The target was a DUF4142 domain-containing protein from Alphaproteobacteria. The site was a mostly helical surface, with an adjoining loop, that mixed small polar side chains with exposed hydrophobic ones.

The target's sequence: MMTDQDHKHTGLRQTADKLQDTLGGMHGRVKAKTLGSHSGEAFAKNAAIGDIYEITAARMALRRSRSDSVREAARKMIDDHTTATHQLRSAYRMSETAGLPELPTEVDMRRRKMLEHLEAAPDEKFDDTYLDQQVLAHKETVDLMTGYASSGDNWQLRSVAESTAPVVQRHLAMMEKLHATL

The starting design, a 64-residue minibinder: RRYTPREERLVSRLMARYYRFLNERGGVDDRIWDIFDRILDYIDSGGDIDEIRRLFRDFERYAR

Modelled complex:
């Protein structure tokens, strides 16, 4: 049903969306290496938001992707980030987080835009868009987990970061490999 | 009671070990999380480190 002009407009929109997501990810990595590596509040907030984004995006991939490999990766993202969310919540209940704000239950504006961009992707570009976002997001999350494990101010939350870092490092490697084979 | 910095490192490594166990296990249900959270409550109260080790070992056997 799309005309040649509609495909051009969709392609330009996809390019703009990708640039916005890339720039957002670059800023997110700077924050992860700075405030997120030291402040338990910043760490926990970004970890929680990251898990919500990953689970939401992965559920979309299970609906939209026809690739067995992408669908299998998405199932693993749901499982692993559900576990990570529980671990974060368990540590966040402990007394050393007293006085910190409650963990977010919704994504921030940047991740909401990423999810909108993924939803808007045409079927033939969905897998590429998803995997591109997965690489961006996991680079940020690896920085967050490794930075906080090394330099974080809350020993109970550092324990979560330490245990999660190898999980998200394996996720990044997997997503980079899948992305390269598209 | 408060843990010393050395005790914090030791307990932190125990917590990380069992977080990693849960990561590898997957499929964790509410009962497993509830038991795990109660061990964390004991830690939070300044519980005895030898007892924490025993509780985590028993938890691992149950959750395996």
């Amino acid at each position: 049903m799309m005309t040649d002009q509609d495909h051009k407009h969709t392609g330009l929109r996809q390019t703009a969306d990708k640039l916005q997501d890339t720039l957002g990810g670059m800023h997110g990595r700077v924050k992860a290496k700075t405030l997120g590596s030291h402040s338990g509040e910043a760490f926990a907030k970004n970890a929680a938001i990251g898990d919500i984004y990953e689970i939401t995006a992965a559920r979309m991939a299970l609906r939209r992707s026809r690739s067995d490999s992408v669908r299998e990766a998405a199932r693993k993202m749901i499982d692993d980030h559900t576990t990570a969310t529980h671990q974060l919540r368990s540590a966040y209940r402990m007394s050393e987080t007293a006085g910190l704000p409650e963990l977010p239950t919704e994504v921030d504006m940047r991740r909401r835009k990423m999810l909108e961009h993924l939803e808007a992707a045409p079927d033939e570009k969905f897998d590429d868009t998803y995997l591109d976002q997965q690489v961006l997001a996991h680079k940020e999350t690896v920085d967050l987990m490794t930075g906080y494990a090394s330099s974080g101010d809350n020993w109970q939350l550092r324990s979560v970061a330490e245990s999660t870092a190898p999980v998200v490092q394996r996720h990044l490697a997997m997503m980079e490999k899948l992305h390269a084979t598209l | 009671r408060r843990y010393t910095p050395r005790e914090e490192r030791l307990v932190s490594r125990l917590m990380a070990r069992y977080y990693r166990f849960l990561n590898e296990r997957g499929g964790v249900d509410d009962r497993i999380w509830d038991i795990f959270d109660r061990i964390l409550d004991y830690i939070d109260s300044g519980g005895d480190i030898d007892e924490i080790r025993r509780l985590f070992r028993d938890f691992e056997r149950y959750a395996r």

The binder's first helix lay along the target from Trp155 to Val167, and its second ran from Thr83 to the loop at Met94 and Ser95. All structures were computed, and each change was judged from a prediction, without any measurement. Each candidate was compared with the parent sequence, the best design up to that point. Mutations always belonged to the binder.

We begin with Tyr19Trp, Asp41Asn and Ile43Arg. Tyr19 had nestled among the target's Gln87, Ser159, Val160 and Ser163, Asp41 had formed a salt bridge with Arg93, and Ile43 had rested on Met94. The combination was predicted to be very harmful. No reliable complex emerged, though crowding by tryptophan and a charge beside methionine were plausible causes.

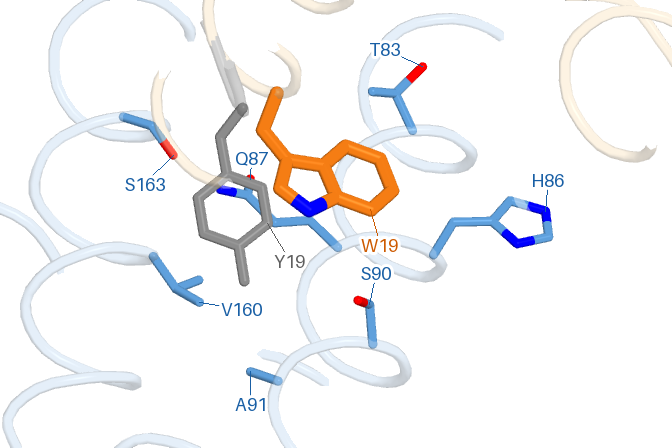
Tyr19Trp near the target's Gln87, Ser90, Val160 and Ser163, with the old side chain gray, the new one orange and target residues blue. In every panel, a dashed line is a polar contact in that particular model; a bond that most other predictions lack is treated as absent in the text.

The next candidate carried Tyr19Arg, Arg20Lys and Asp44Gly. Beside the central tyrosine, Arg20 had grazed the target's Ser163, while Asp44 had touched Met94 and hydrogen-bonded to Ser95. The changes were predicted to be harmful. Arg19 made hydrogen bonds to Gln87, Ser90 and Ser159, and Lys20 met Ser163, but Gly44 let go of Ser95 and the binder's Met15 left Met94. The new polar contacts apparently could not repay a looser hold on the loop.

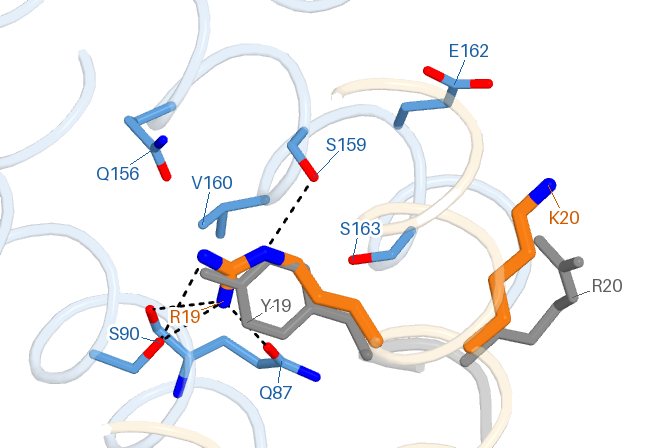
Tyr19Arg and Arg20Lys with the target's Gln87, Ser90, Ser159 and Ser163.

Then came Ala16Gln, Tyr19Trp, Arg20Val and Leu40Ile. Positions 19 and 20 faced the target as before, Ala16 had a backbone-mediated hydrogen bond with Ser159, and Leu40 lay against Ser90 and Met94. This set was predicted to be severely harmful. Its placement was uncertain, and the recurrence of Trp19 raised suspicion of extra bulk there without isolating it.

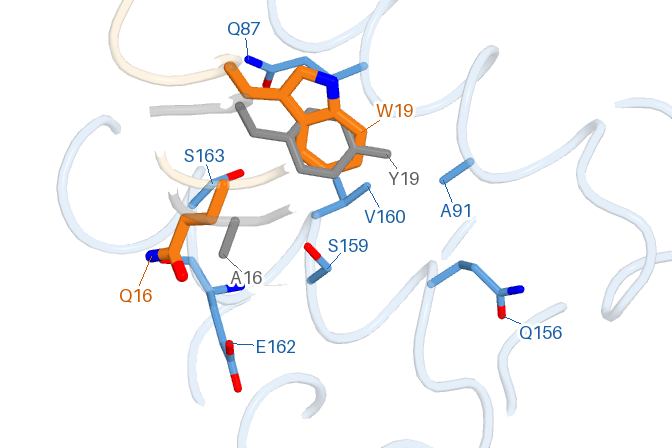
Tyr19Trp and Ala16Gln near the target's Gln87, Ser159, Val160 and Ser163.

Glu8Gln was paired with Asn23Asp. Glu8 had hydrogen-bonded to the target's Trp155, close to the like charge of Glu96, and Asn23 had touched Val167 while bonding to Gln87 and the Ser163 backbone. The pair was predicted to be harmful. Gln8 stayed against Trp155 without the hydrogen bond, and Asp23 lost the link to Ser163. Asparagine can donate a hydrogen bond to a backbone carbonyl and aspartate normally cannot, which may explain that loss.

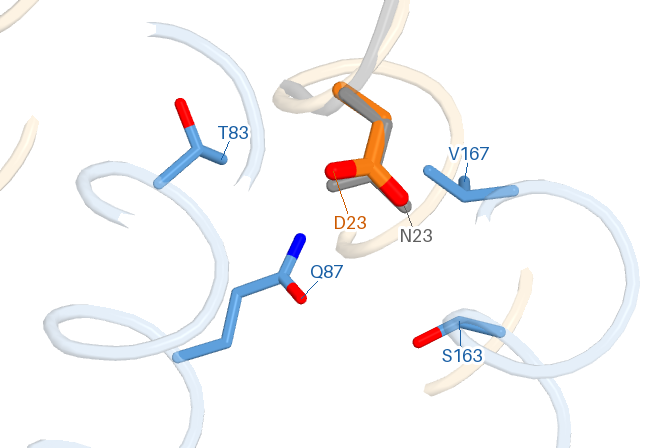
Asn23Asp among the target's Thr83, Gln87, Ser163 and Val167.

Another candidate combined Val11Phe, Leu40Ser, Asp41Trp and Asp44Trp. Val11 had leaned on the target's Trp155, and the other residues had lined the stretch from Ser90 to Ser95. Together the mutations were predicted to be highly harmful. No trustworthy binding arrangement was found, perhaps because serine removed hydrophobic cover while large rings crowded the edges.

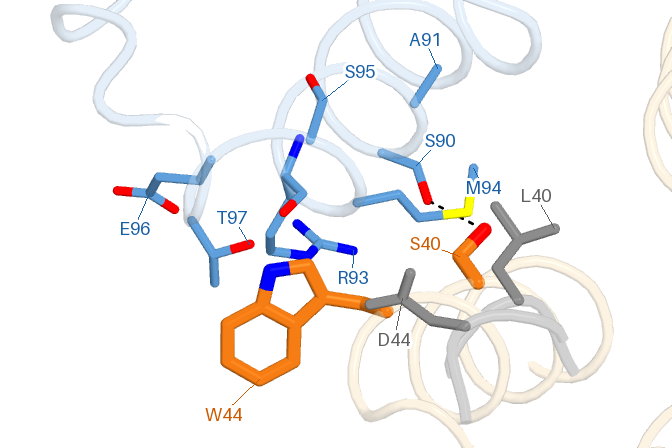
Asp44Trp and Leu40Ser beside the target's Ser90, Arg93, Met94 and Ser95.

Ser12Gly and Gly26Pro followed. Ser12 had touched the target's Trp155 and shared a backbone-mediated hydrogen bond with Ser159, whereas Gly26, in a loop, had no lasting contact. They were predicted to be helpful, and both entered the parent sequence. Gly12 kept the Ser159 bond, Met15 reached Trp155, Ala16 traded its Ser159 bond for packing, and Pro26 met Asp79. Glycine may have let the helix settle closer, or proline may have stiffened the loop.

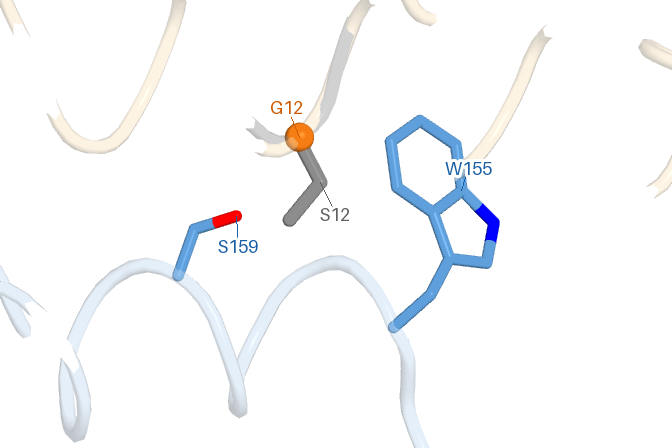
Ser12Gly next to the target's Trp155 and Ser159.

From this new parent came Glu8Ala, Leu22Ala and Asp41Met. Glu8 had still been bonded to the target's Trp155, Leu22 had brushed Thr83 and Gln87, and Asp41 had paired with Arg93. The result was predicted to be very harmful. The binder could not be placed with confidence; the alanines might have exposed Trp155 or weakened the binder's own packing.

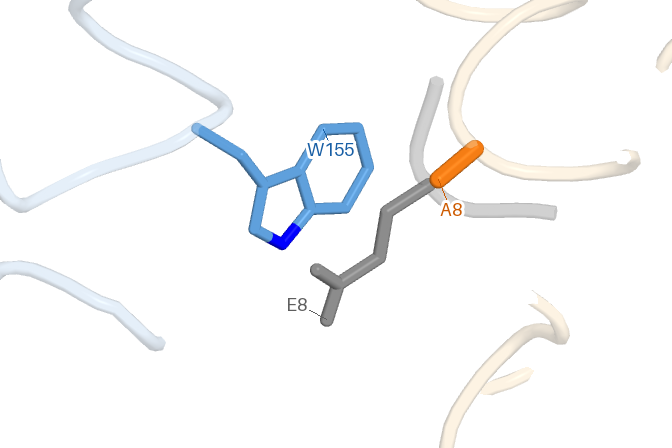
Glu8Ala, overlaid on the parent's pose, beside the target's Trp155.

Gly12Arg and Ile43Arg altered the residues facing the target's Ser159 and Met94, respectively. Their effect was predicted to be strongly harmful. Arg12 gained a salt bridge with Glu96 and touched Trp155, but the binder's Tyr3 and Met15 lost that tryptophan, and Arg43 scarcely reached Met94. The new ion pair seemed to come at the expense of hydrophobic packing.

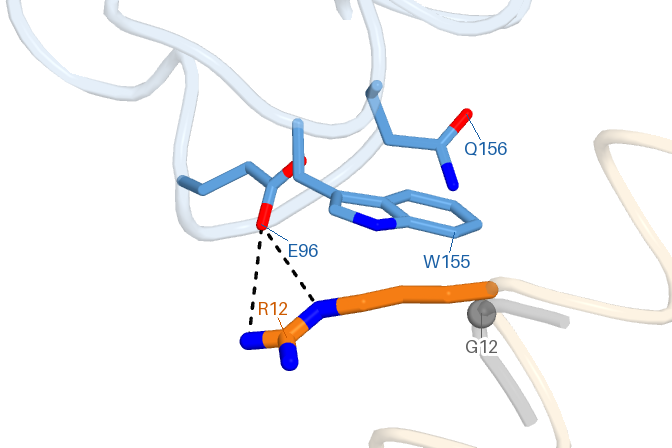
Gly12Arg, with the parent overlaid on the new pose, near the target's Glu96, Trp155 and Gln156.

Glu8Gln returned, now with Arg13Ala and Arg17Glu. Glu8 had contacted the target's Trp155, while neither arginine had a stable partner on the target. This candidate was predicted to be helpful and became the parent sequence. Gln8 still lay against Trp155, and positions 13 and 17 stayed clear, so the contacts did not explain the gain. Altered charge along the helix might have contributed. Gln8's tolerance here also pointed toward Asp23 as the earlier liability.

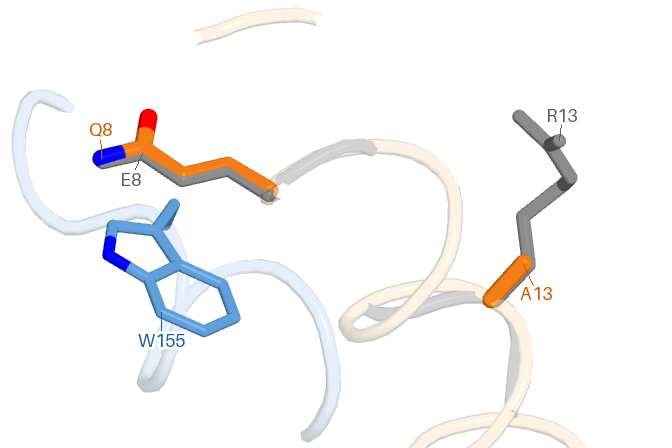
Glu8Gln and Arg13Ala, with the target's Trp155.

Next were Pro26Ser, Asp29Ser and Ser45Ala, of which only the proline had touched the target, at Asp79. They were predicted to be harmless, with no real gain, and the parent was kept. Ser26 only skimmed Asp79 and the binder's Phe36 left Ser90, suggesting that these contacts mattered little.

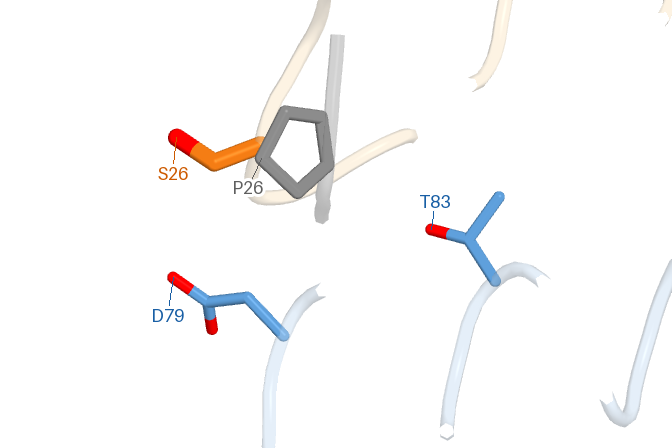
Pro26Ser near the target's Asp79 and Thr83.

Asn23His came with Phe36Ile, Asp37Val and Asp41Ile. Asn23 had linked the target's Gln87 and Ser163, Phe36 and Asp37 had contacted Ser90, and both aspartates had formed salt bridges with Arg93. The group was predicted to be very harmful. His23 kept Gln87 and Val167 and added Thr83 and Ala84, but lost Ser163, while the other replacements made little or no contact. Stripping both acids from beside Arg93 was a likely contributor.

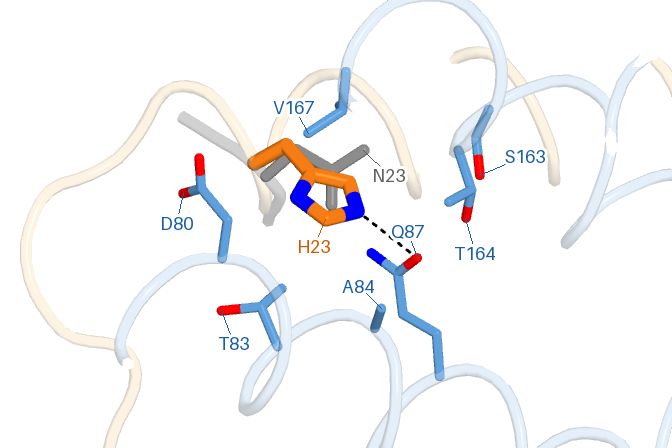
Asn23His among the target's Thr83, Ala84, Gln87, Ser163 and Val167.

Asp37Asn, Leu40Ala and Asp44Glu changed the second helix, where the old residues had engaged the target's Ser90, Arg93, Met94 and Ser95. These, too, were predicted to be severely harmful. Asn37 kept its Ser90 hydrogen bond without the salt bridge, Ala40 no longer reached Ser90, and Glu44 lost its bonds to Ser95. The loop probably needed aspartate's short reach as well as its charge, though the shrunken leucine could have mattered as much.

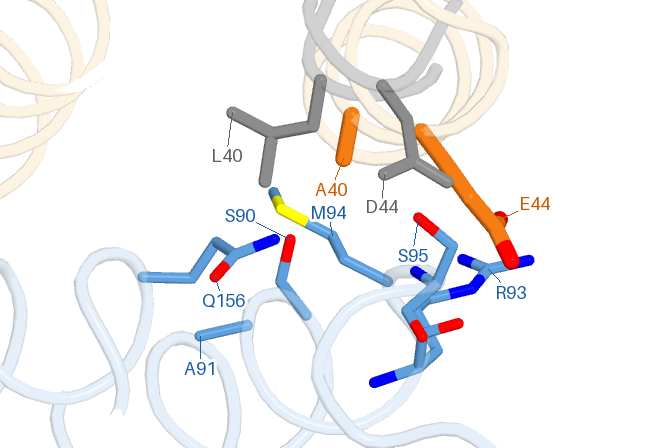
Asp44Glu and Leu40Ala beside the target's Ser90, Arg93, Met94 and Ser95.

Consider now Pro26Ala, Asp41Ala and Tyr62Trp. Pro26 had touched the target's Asp79, Asp41 had paired with Arg93, and Tyr62 sat away from the interface in the third helix. The trio was predicted to be harmless, and the parent stood. None of the new residues held a target contact. The Asp41 salt bridge thus appeared dispensable, at least with Asp37 present.

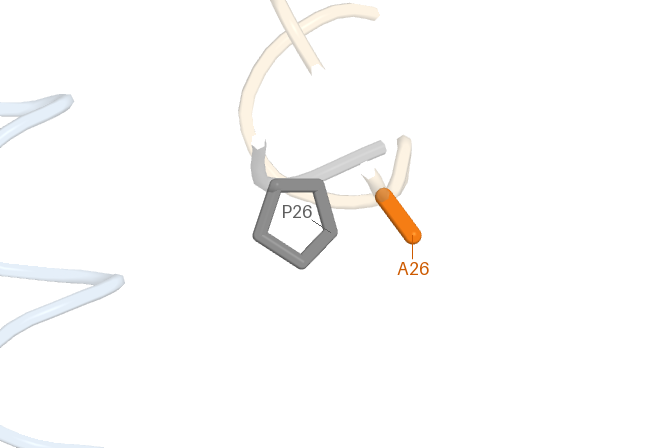
Pro26Ala, with the parent overlaid on the new pose and no target residue near enough to draw.

Ile49Val and Tyr62Trp both changed third-helix residues that had no persistent target contact. They were predicted to be harmful. The replacements also stayed off the target, while the binder's Pro26 lost Asp79 and Phe36 lost Ser90, losses tolerated before. With Trp62 also accepted earlier, the smaller valine may have unsettled the fold, but the contacts gave no clear answer.

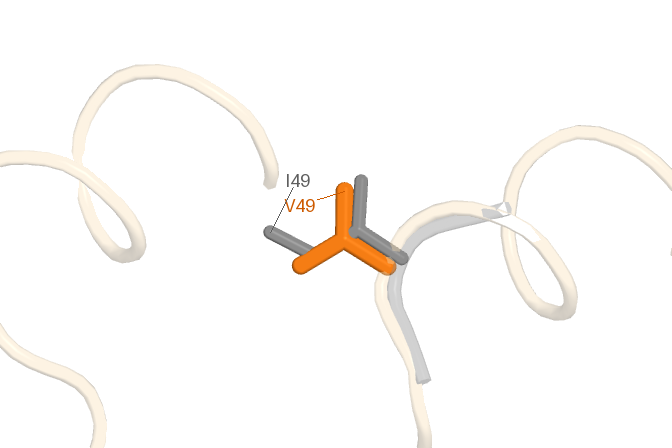
Ile49Val, with no target residue close enough to show.

A further candidate brought Asp29Pro, Ile35Ala, Asp37Glu and Glu51Arg. Only Asp37 had engaged the target, hydrogen-bonding to Ser90 and forming a salt bridge with Arg93. The set was predicted to be helpful, and all four were carried forward. Glu37 rested on Ser90 and made a backbone-mediated hydrogen bond with Arg93, while the binder's Tyr19 now bonded to Ser90. That rearrangement may have suited the site, although the three mutations outside the interface could have contributed.

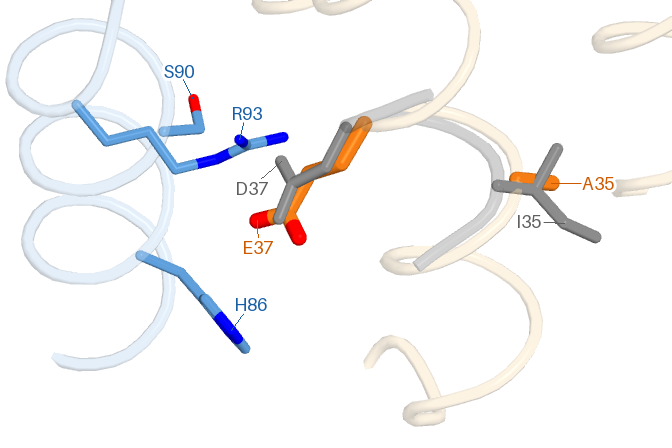
Asp37Glu and Ile35Ala with the target's His86, Ser90 and Arg93.

That candidate was the best overall, predicted to be far better than the start and modelled with a confident interface. It had accumulated Glu8Gln, Ser12Gly, Arg13Ala, Arg17Glu, Gly26Pro, Asp29Pro, Ile35Ala, Asp37Glu and Glu51Arg.

Its sequence: RRYTPREQRLVGALMAEYYRFLNERPGVPDRIWDAFERILDYIDSGGDIDRIRRLFRDFERYAR

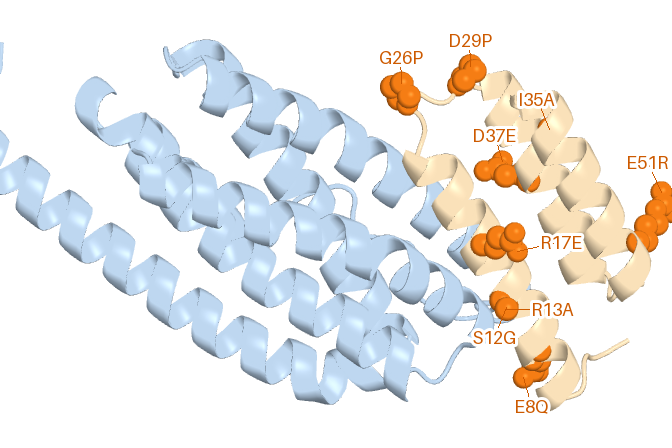
The final complex, with the target pale blue, the binder pale orange and side chains that differ from the start as orange spheres.

So what did this target want? Because mutations came in groups, the lessons for single positions remained inferences. The predictions favored covering the target's Trp155 with the binder's Tyr3, Gln8, Val11 and Met15, and its Met94 with hydrophobic side chains at 15, 40 and 43. They favored a very small residue at 12 against Ser159, tyrosine at 19 between the target's helices, and asparagine at 23 to join Gln87 and Ser163. Trp33, never varied, covered His86 and Gln87.

Along the second helix, they favored an acid at 37 near Ser90 and Arg93 and a short aspartate at 44 for Ser95, while 26 and 41 had some freedom. They disfavored candidates with tryptophan or arginine at 19, arginine at 12 or 43, a small residue at 40, or no acid facing Arg93. Above all, new polar contacts were not predicted to help when they came with poorer packing on Trp155 and Met94.